A minibinder and its variants against a DUF7282 protein

Our starting design was a helical minibinder of 93 residues, which sat with its second and third helices against a surface made mostly of loops. That surface belonged to the target, a DUF7282 domain-containing protein from Gammaproteobacteria. Every structure and binding outcome here came from computational prediction, and none was measured.

The target: MKFRTLPLVLAMTGVAGFVIAAEKAAIEVSPQPAGSEITVDSVTVPDDGFVVIHASDEHGNIIAPQSIGYSAVKSGTQEDVSVSLDEEVASGDKVFVMLHEDTGEKGTYEFGVDRTDVDVPVIQDGKPVIAPMDIE

The starting binder: NEEEDEAMAPYFMRVYRRSRAAYERLMDRAERMPLDEDAEDSKILALIFFWGAAYYIEQLEAGDRSILPKLERTFEVLERWLDVFEANLDALQ

Folding the sequences together gives this model.
């Protein structure tokens, strides 16, 4: 009779143990040197996606939906993600690192002012996954 | 399929107007007091999808029906987000 509770406890533990928290998307950045290439320290995405770089305006606000560079990333965590920029960024600039889905042509980033139907921002808890980055 | 497309147009205009209203509420709030980081991040999405939706609606009104699948997909994303975004705005009051 001592083992009659083991099946019940195991069943409850088994059901609870099968509920796995979804991987939380995240970005980690550090200041980057001026130039036409930056490195993002770490990116975590639940599905294949893009790391996308947006410039800032003269008030320090993000310029979107237009971007200045992107890099394709695989599901999971990628470290030291290099992104080539379409224009140079100068010391004292601020850029924004944002995560996007890869739902159009795989590996081709197509999101923009006239294409908001594919490669949309990753939305987590009603917000974009975004991090500001200072250019030294 | 033009018949299906015309049935969707009132739906798209309702979602567009709702997103515009939410954006305007956020901007009015920002004029009165600084936004916290979560509200600033949510503003970025409102800006992106408001302009994207407006662009497609202008093309549809000009007679370009080839953008209807793009508008529909944009609105699916926007609609999933709007309930959370509006709830976040209400919490800022």
């Amino acid at each position: 009779m001592k083992f009659r509770t083991l099946p019940l406890v195991l069943a409850m533990t088994g059901v609870a143990g099968f509920v796995i928290a979804a991987e939380k998307a995240a970005i980690e950045v550090s200041p980057q040197p001026a130039g036409s290439e930056i490195t993002v320290d770490s990116v975590t995405v639940p599905d294949d996606g893009f790391v996308v770089i947006h410039a800032s305006d003269e008030h320090g606000n993000i310029i979107a939906p237009q971007s200045i560079g992107y890099s394709a990333v695989k599901s999971g965590t990628q470290e030291d993600v290099s992104v080539s920029l379409d224009e140079e960024v100068a010391s004292g600039d601020k850029v924004f690192v944002m995560l996007h889905e890869d739902t159009g042509e795989k590996g081709t980033y197509e999101f923009g002012v006239d294409r908001t139907d594919v490669d949309v921002p990753v939305i987590q808890d009603g917000k974009p996954v975004i991090a500001p980055m200072d250019i030294e | 399929n033009e018949e299906e497309d015309e049935a969707m147009a009132p739906y798209f205009m309702r979602v567009y107007r709702r997103s515009r209203a939410a954006y305007e509420r956020l901007m009015d709030r920002a004029e009165r007091m600084p936004l916290d980081e979560d509200a600033e991040d949510s503003k970025i999405l409102a800006l992106i999808f408001f302009w994207g939706a407006a662009y497609y609606i202008e093309q549809l009104e000009a007679g370009d029906r080839s953008i209807l699948p793009k508008l529909e997909r944009t609105f699916e994303v926007l609609e999933r987000w709007l309930d959370v975004f509006e709830a976040n705005l209400d919490a800022l009051q």

Along helix 2, the binder's D38 formed a salt bridge with target K127, while I44, L45 and I48 met a largely hydrophobic patch. Farther along, binder Y56 joined K70, R73 and T74 of helix 3 at the target loop carrying R115, T116 and D117. Binder W81 lay against target I123 and G126. Each design was compared with its parent, meaning the best design up to that point, and all mutations were in the binder.

1. Against the target, Y56F made for a worse predicted binder. The tyrosine had hydrogen-bonded to target D117 and the backbone of T116. Phenylalanine kept the ring but lacked the hydroxyl, so those bonds probably mattered, although the variant could not be placed reliably on the target.

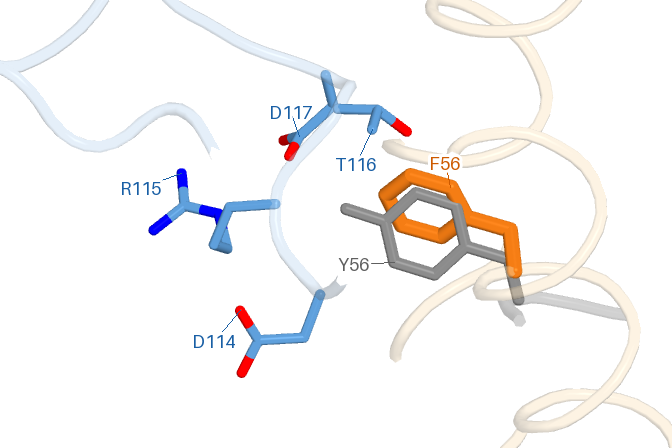
Y56F laid onto the parent's pose, with the old side chain in gray, the new one in orange and target D114 through D117 in blue. Dashes in these pictures mark polar contacts in a single prediction; the discussion ignores those that don't recur across predictions.

2. Swapped into the parent, I48L impaired predicted binding. Isoleucine had rested against target A64 and F111, and where leucine sat remained uncertain. Since the two shared size and hydrophobicity, the likely issue was shape, with the branch moved one carbon farther from the backbone.

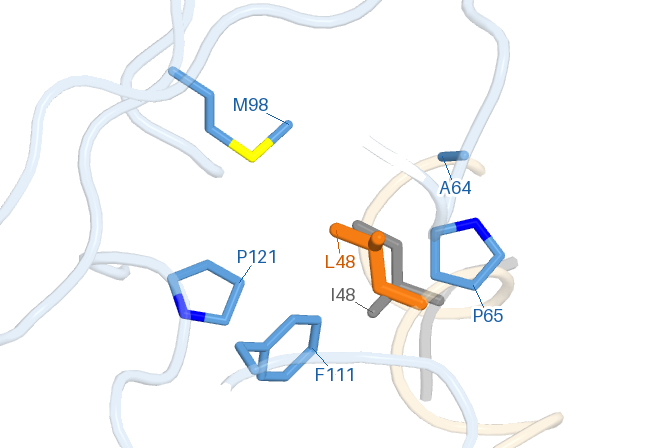
I48L among target A64, P65, M98, F111 and P121.

3. Relative to the parent, S42M with L45E was expected to bind worse. Binder S42 had only grazed the target, whereas L45 had nestled among target P121, I123, K127 and P128. No dependable arrangement emerged. Burying a charge on that mostly nonpolar patch was a plausible cost, but the methionine could also have contributed.

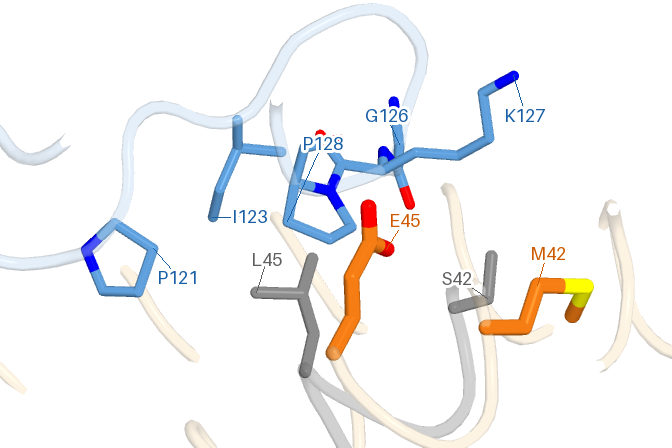
S42M and L45E laid onto the parent's pose, near target P121, I123 and G126 through P128.

4. Against the target, I48N gave a weaker binder in the prediction, with no settled placement. A polar amide would have been a poor partner for target A64 and F111. Taken with the leucine result, this suggested that both nonpolar character and shape counted here.

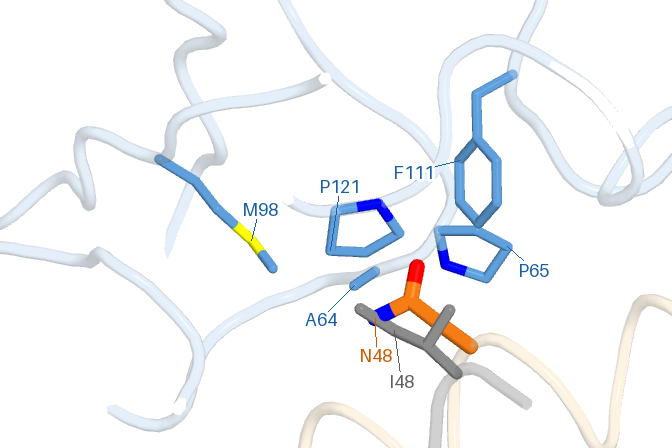
I48N with target A64, P65, M98, F111 and P121.

5. Introduced into the parent, P34E severely impaired modelled binding. This proline sat in a binder loop and had no lasting contact with the target, so contacts did not explain the result. It may have restrained the loop leading into helix 2, but that was only a guess.

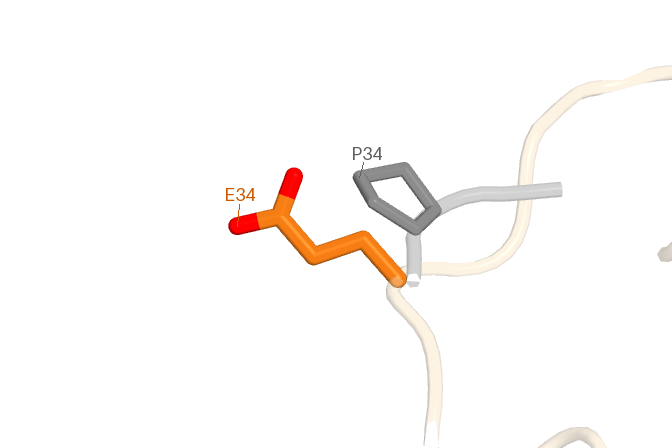
P34E, with no target residue near enough to be drawn.

6. Compared with the parent, G52S with W81L was predicted to bind worse, and its position on the target was unclear. Tryptophan had covered target I123 and G126 and hydrogen-bonded to the G126 backbone, a bond no leucine side chain could supply. Serine also added bulk where binder G52 had brushed target V113 and T116. Either mutation could have been responsible.

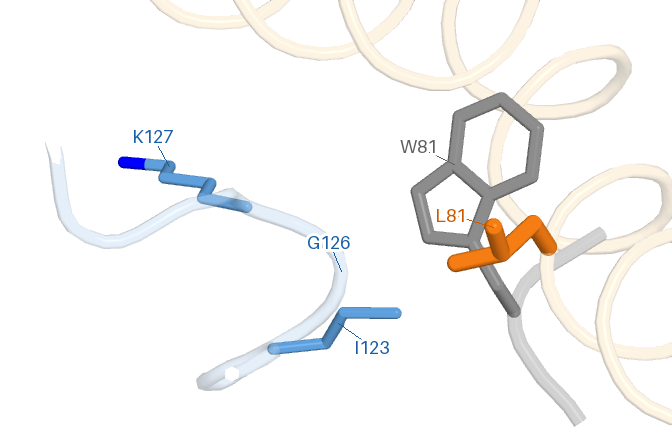
W81L beside target I123, G126 and K127.

7. Against the target, L45A with Y56F made for a poorer computed binder, again without a trustworthy pose. Alanine removed most of the side chain that had reached target P121, I123, K127 and P128. But Y56F had already hurt by itself, so we could not assign alanine a share.

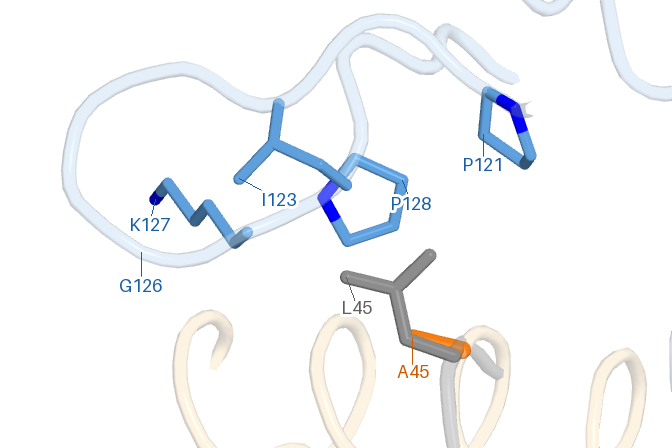
L45A facing target P121, I123, K127 and P128.

8. Swapped in together, Y56A and K70T sharply reduced predicted binding and left the complex ill defined. Alanine removed both the ring and the hydroxyl that had bonded to target T116 and D117, while threonine replaced a lysine lying against target R115 and D117. Losing the tyrosine was a reasonable suspect, though this pair did not isolate it.

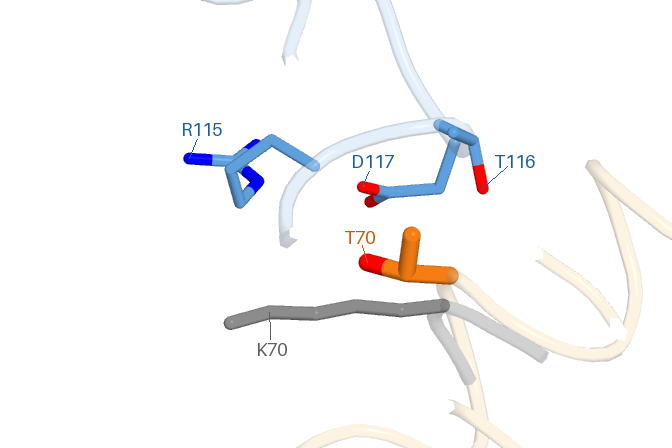
K70T laid onto the parent's pose, beside target R115, T116 and D117.

9. Relative to the parent, L45V was expected to bind less well. Its new contacts could not be read reliably. Valine was still hydrophobic, but shorter and less comfortable in a helix, and it may have fallen short of the surface around target P121 and P128.

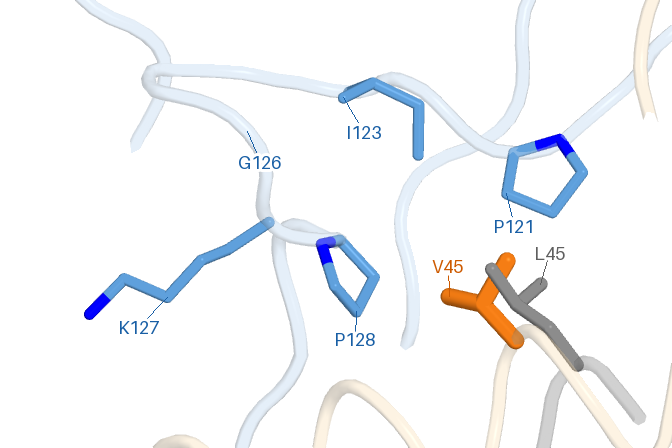
L45V near target P121, I123, K127 and P128.

10. Against the target, R73P produced a worse predicted binder, with no clear way of sitting. Arginine had leaned on target D117, a positive side chain beside a negative one. Proline gave that up and also lacked the backbone hydrogen needed for regular helical bonding, so it may have distorted helix 3.

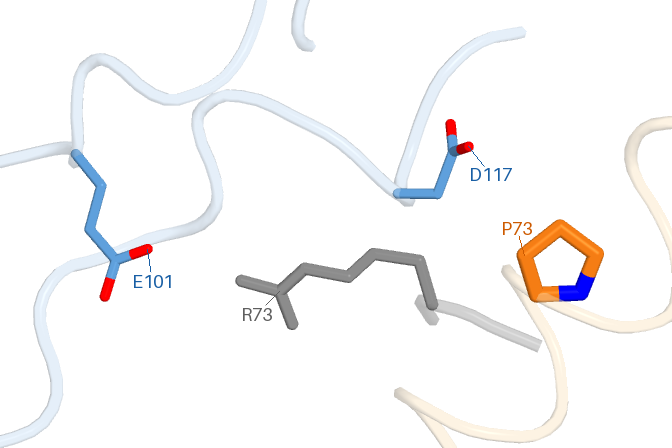
R73P with target E101 and D117.

11. Swapped into the parent, W51T and K70S boosted predicted binding. Binder W51 had made no consistent contact, whereas threonine settled against target P65. Binder K70 had held its positive charge close to target R115; serine removed that likely repulsion and hydrogen-bonded to target D117. Either could have helped, and both were carried forward in the new parent.

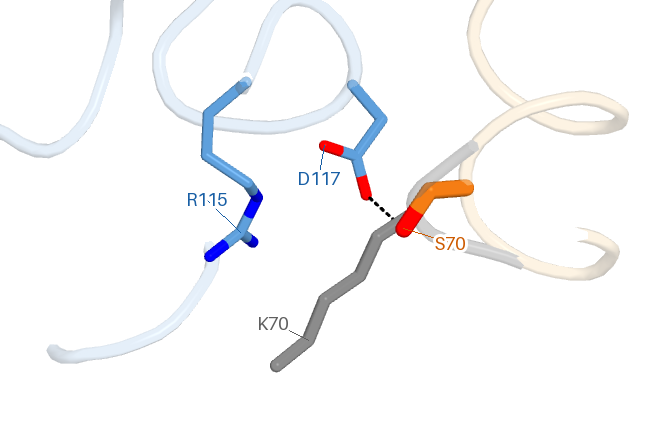
K70S beside target R115 and D117.

12. Relative to this new parent, D38W was predicted to bind worse. Aspartate had formed the salt bridge with target K127, which a bulky, neutral tryptophan could not replace. The variant's placement was uncertain, but losing the charge pair offered a simple explanation.

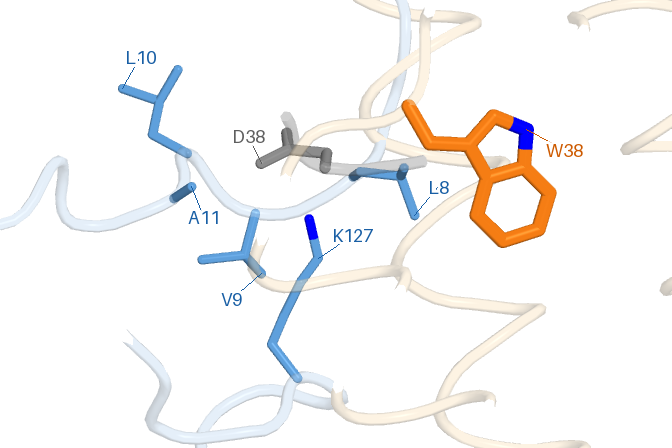
D38W laid onto the parent's pose, with target K127 and L8 through A11.

13. Against the target, V77I made for a better modelled binder. Valine, on helix 3, had only skimmed target I123, while isoleucine pressed against target V120. One extra carbon apparently closed a small gap between nonpolar surfaces. This design became the parent.

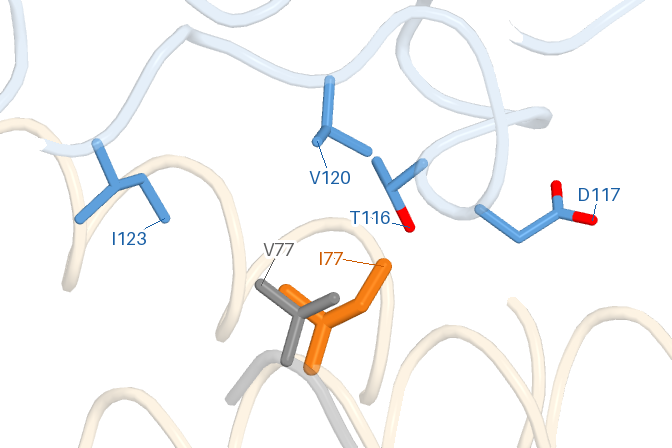
V77I among target T116, D117, V120 and I123.

14. Introduced together, D38P and I44M greatly impaired computed binding, and no reliable pose was found. Proline removed the charge that had paired with target K127 and could have altered the start of helix 2. Methionine put a more flexible chain where isoleucine had met target I62. We could not separate the effects.

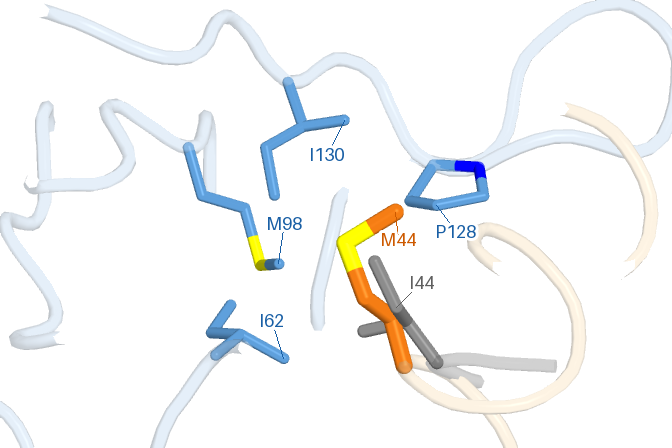
I44M near target I62, M98, P128 and I130.

15. Relative to the parent, L45M was predicted to bind far better. Methionine kept leucine's contacts with target P121 and P128 but let go of I123 and K127. Around it, binder I44 gained target I130, and binder F49 gained target F111 and T116. Meanwhile, binder D38 and D41 stopped packing against target K127, and binder S42 lost a hydrogen bond to the target's G126 backbone. The longer, unbranched side chain may have let helix 2 settle more snugly on the hydrophobic patch, outweighing those losses. The mutation was kept.

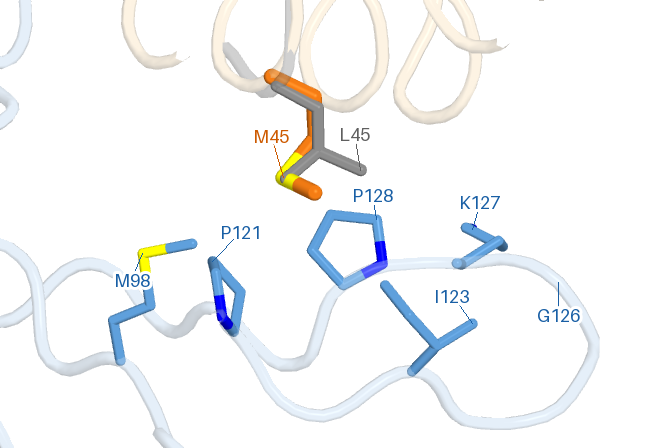
L45M among target M98, P121, I123, K127 and P128.

16. Against the target, D41V left predicted binding about the same. Valine touched target P128 just as aspartate had, suggesting that this contact did not need a charge. Binder W81 lost its contact with target I123 at no evident net cost. The parent was retained, with D41.

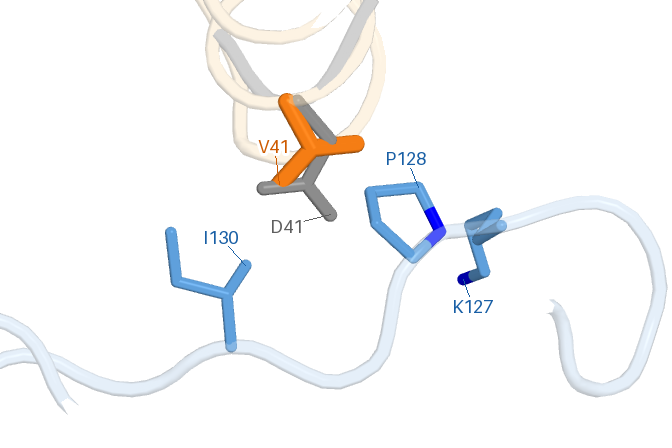
D41V beside target K127, P128 and I130.

17. Swapped into the parent, R29A and T51G strongly impaired predicted binding. Binder position 29, on helix 1, had no stable target contact before or after. Glycine gave up threonine's hold on target P65 and merely brushed V113, and binder I48 lost P65 too. Elsewhere, binder M45 gained target I123, and binder W81 traded target P128 for G126. Poorer packing at P65 or a glycine-loosened helix could have explained the drop, though an effect of R29A on the fold was not excluded.

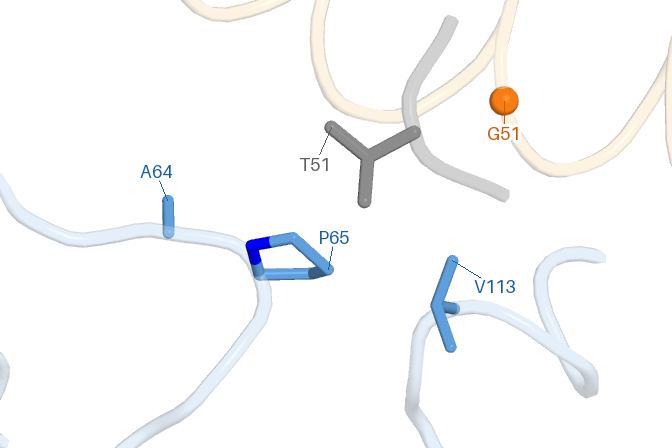
T51G near target A64, P65 and V113.

So the best overall was design 15, carrying W51T, K70S, V77I and L45M. Its interface was modelled with confidence, and it was predicted to bind far better than the start.

Its sequence: NEEEDEAMAPYFMRVYRRSRAAYERLMDRAERMPLDEDAEDSKIMALIFFTGAAYYIEQLEAGDRSILPSLERTFEILERWLDVFEANLDALQ

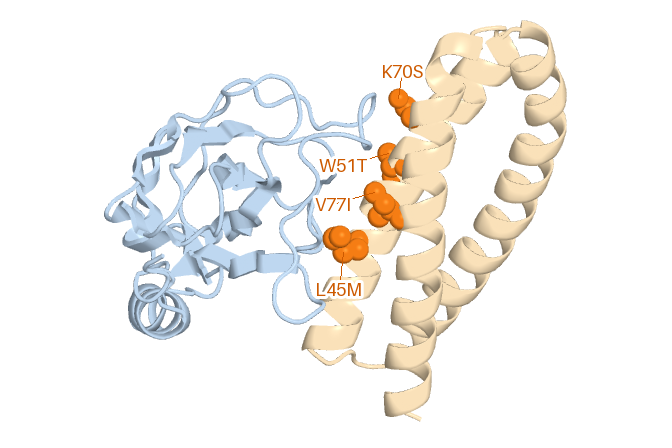
The whole final complex, with the target in pale blue, the binder in pale orange and side chains that differ from the start as orange spheres.

What, then, did this target want? At the center, the predictions favored nonpolar side chains of particular shapes along helix 2. Methionine at binder position 45, against target P121 and P128, did much better than leucine, which in turn beat valine. Isoleucine at 48, against target A64, P65, M98 and F111, was preferred to leucine or asparagine. Binder I44 and F49 completed that patch. On helix 3, isoleucine was favored over valine at 77, and W81 covered target I123 and P128.

Around that center, the predictions favored well-matched polar groups. Binder Y56, S70 and T74 supplied hydrogen bonds to the target's T116 and D117, with binder R73 alongside, and at the other end the acidic E37 and D38 paired with target K127. Threonine at binder 51 and serine at 70 were favored as a pair, while 41 accepted either aspartate or valine.

Finally, the predictions argued against removing the hydroxyl at binder 56 or the acid at 38, putting proline into helix 3 at 73, or exchanging the loop proline at 34 for glutamate. Less firmly, because the evidence came from paired mutations, they disfavored a charge at binder 45, glycine at 51, leucine at 81, and a positive side chain at 70 beside the target's R115.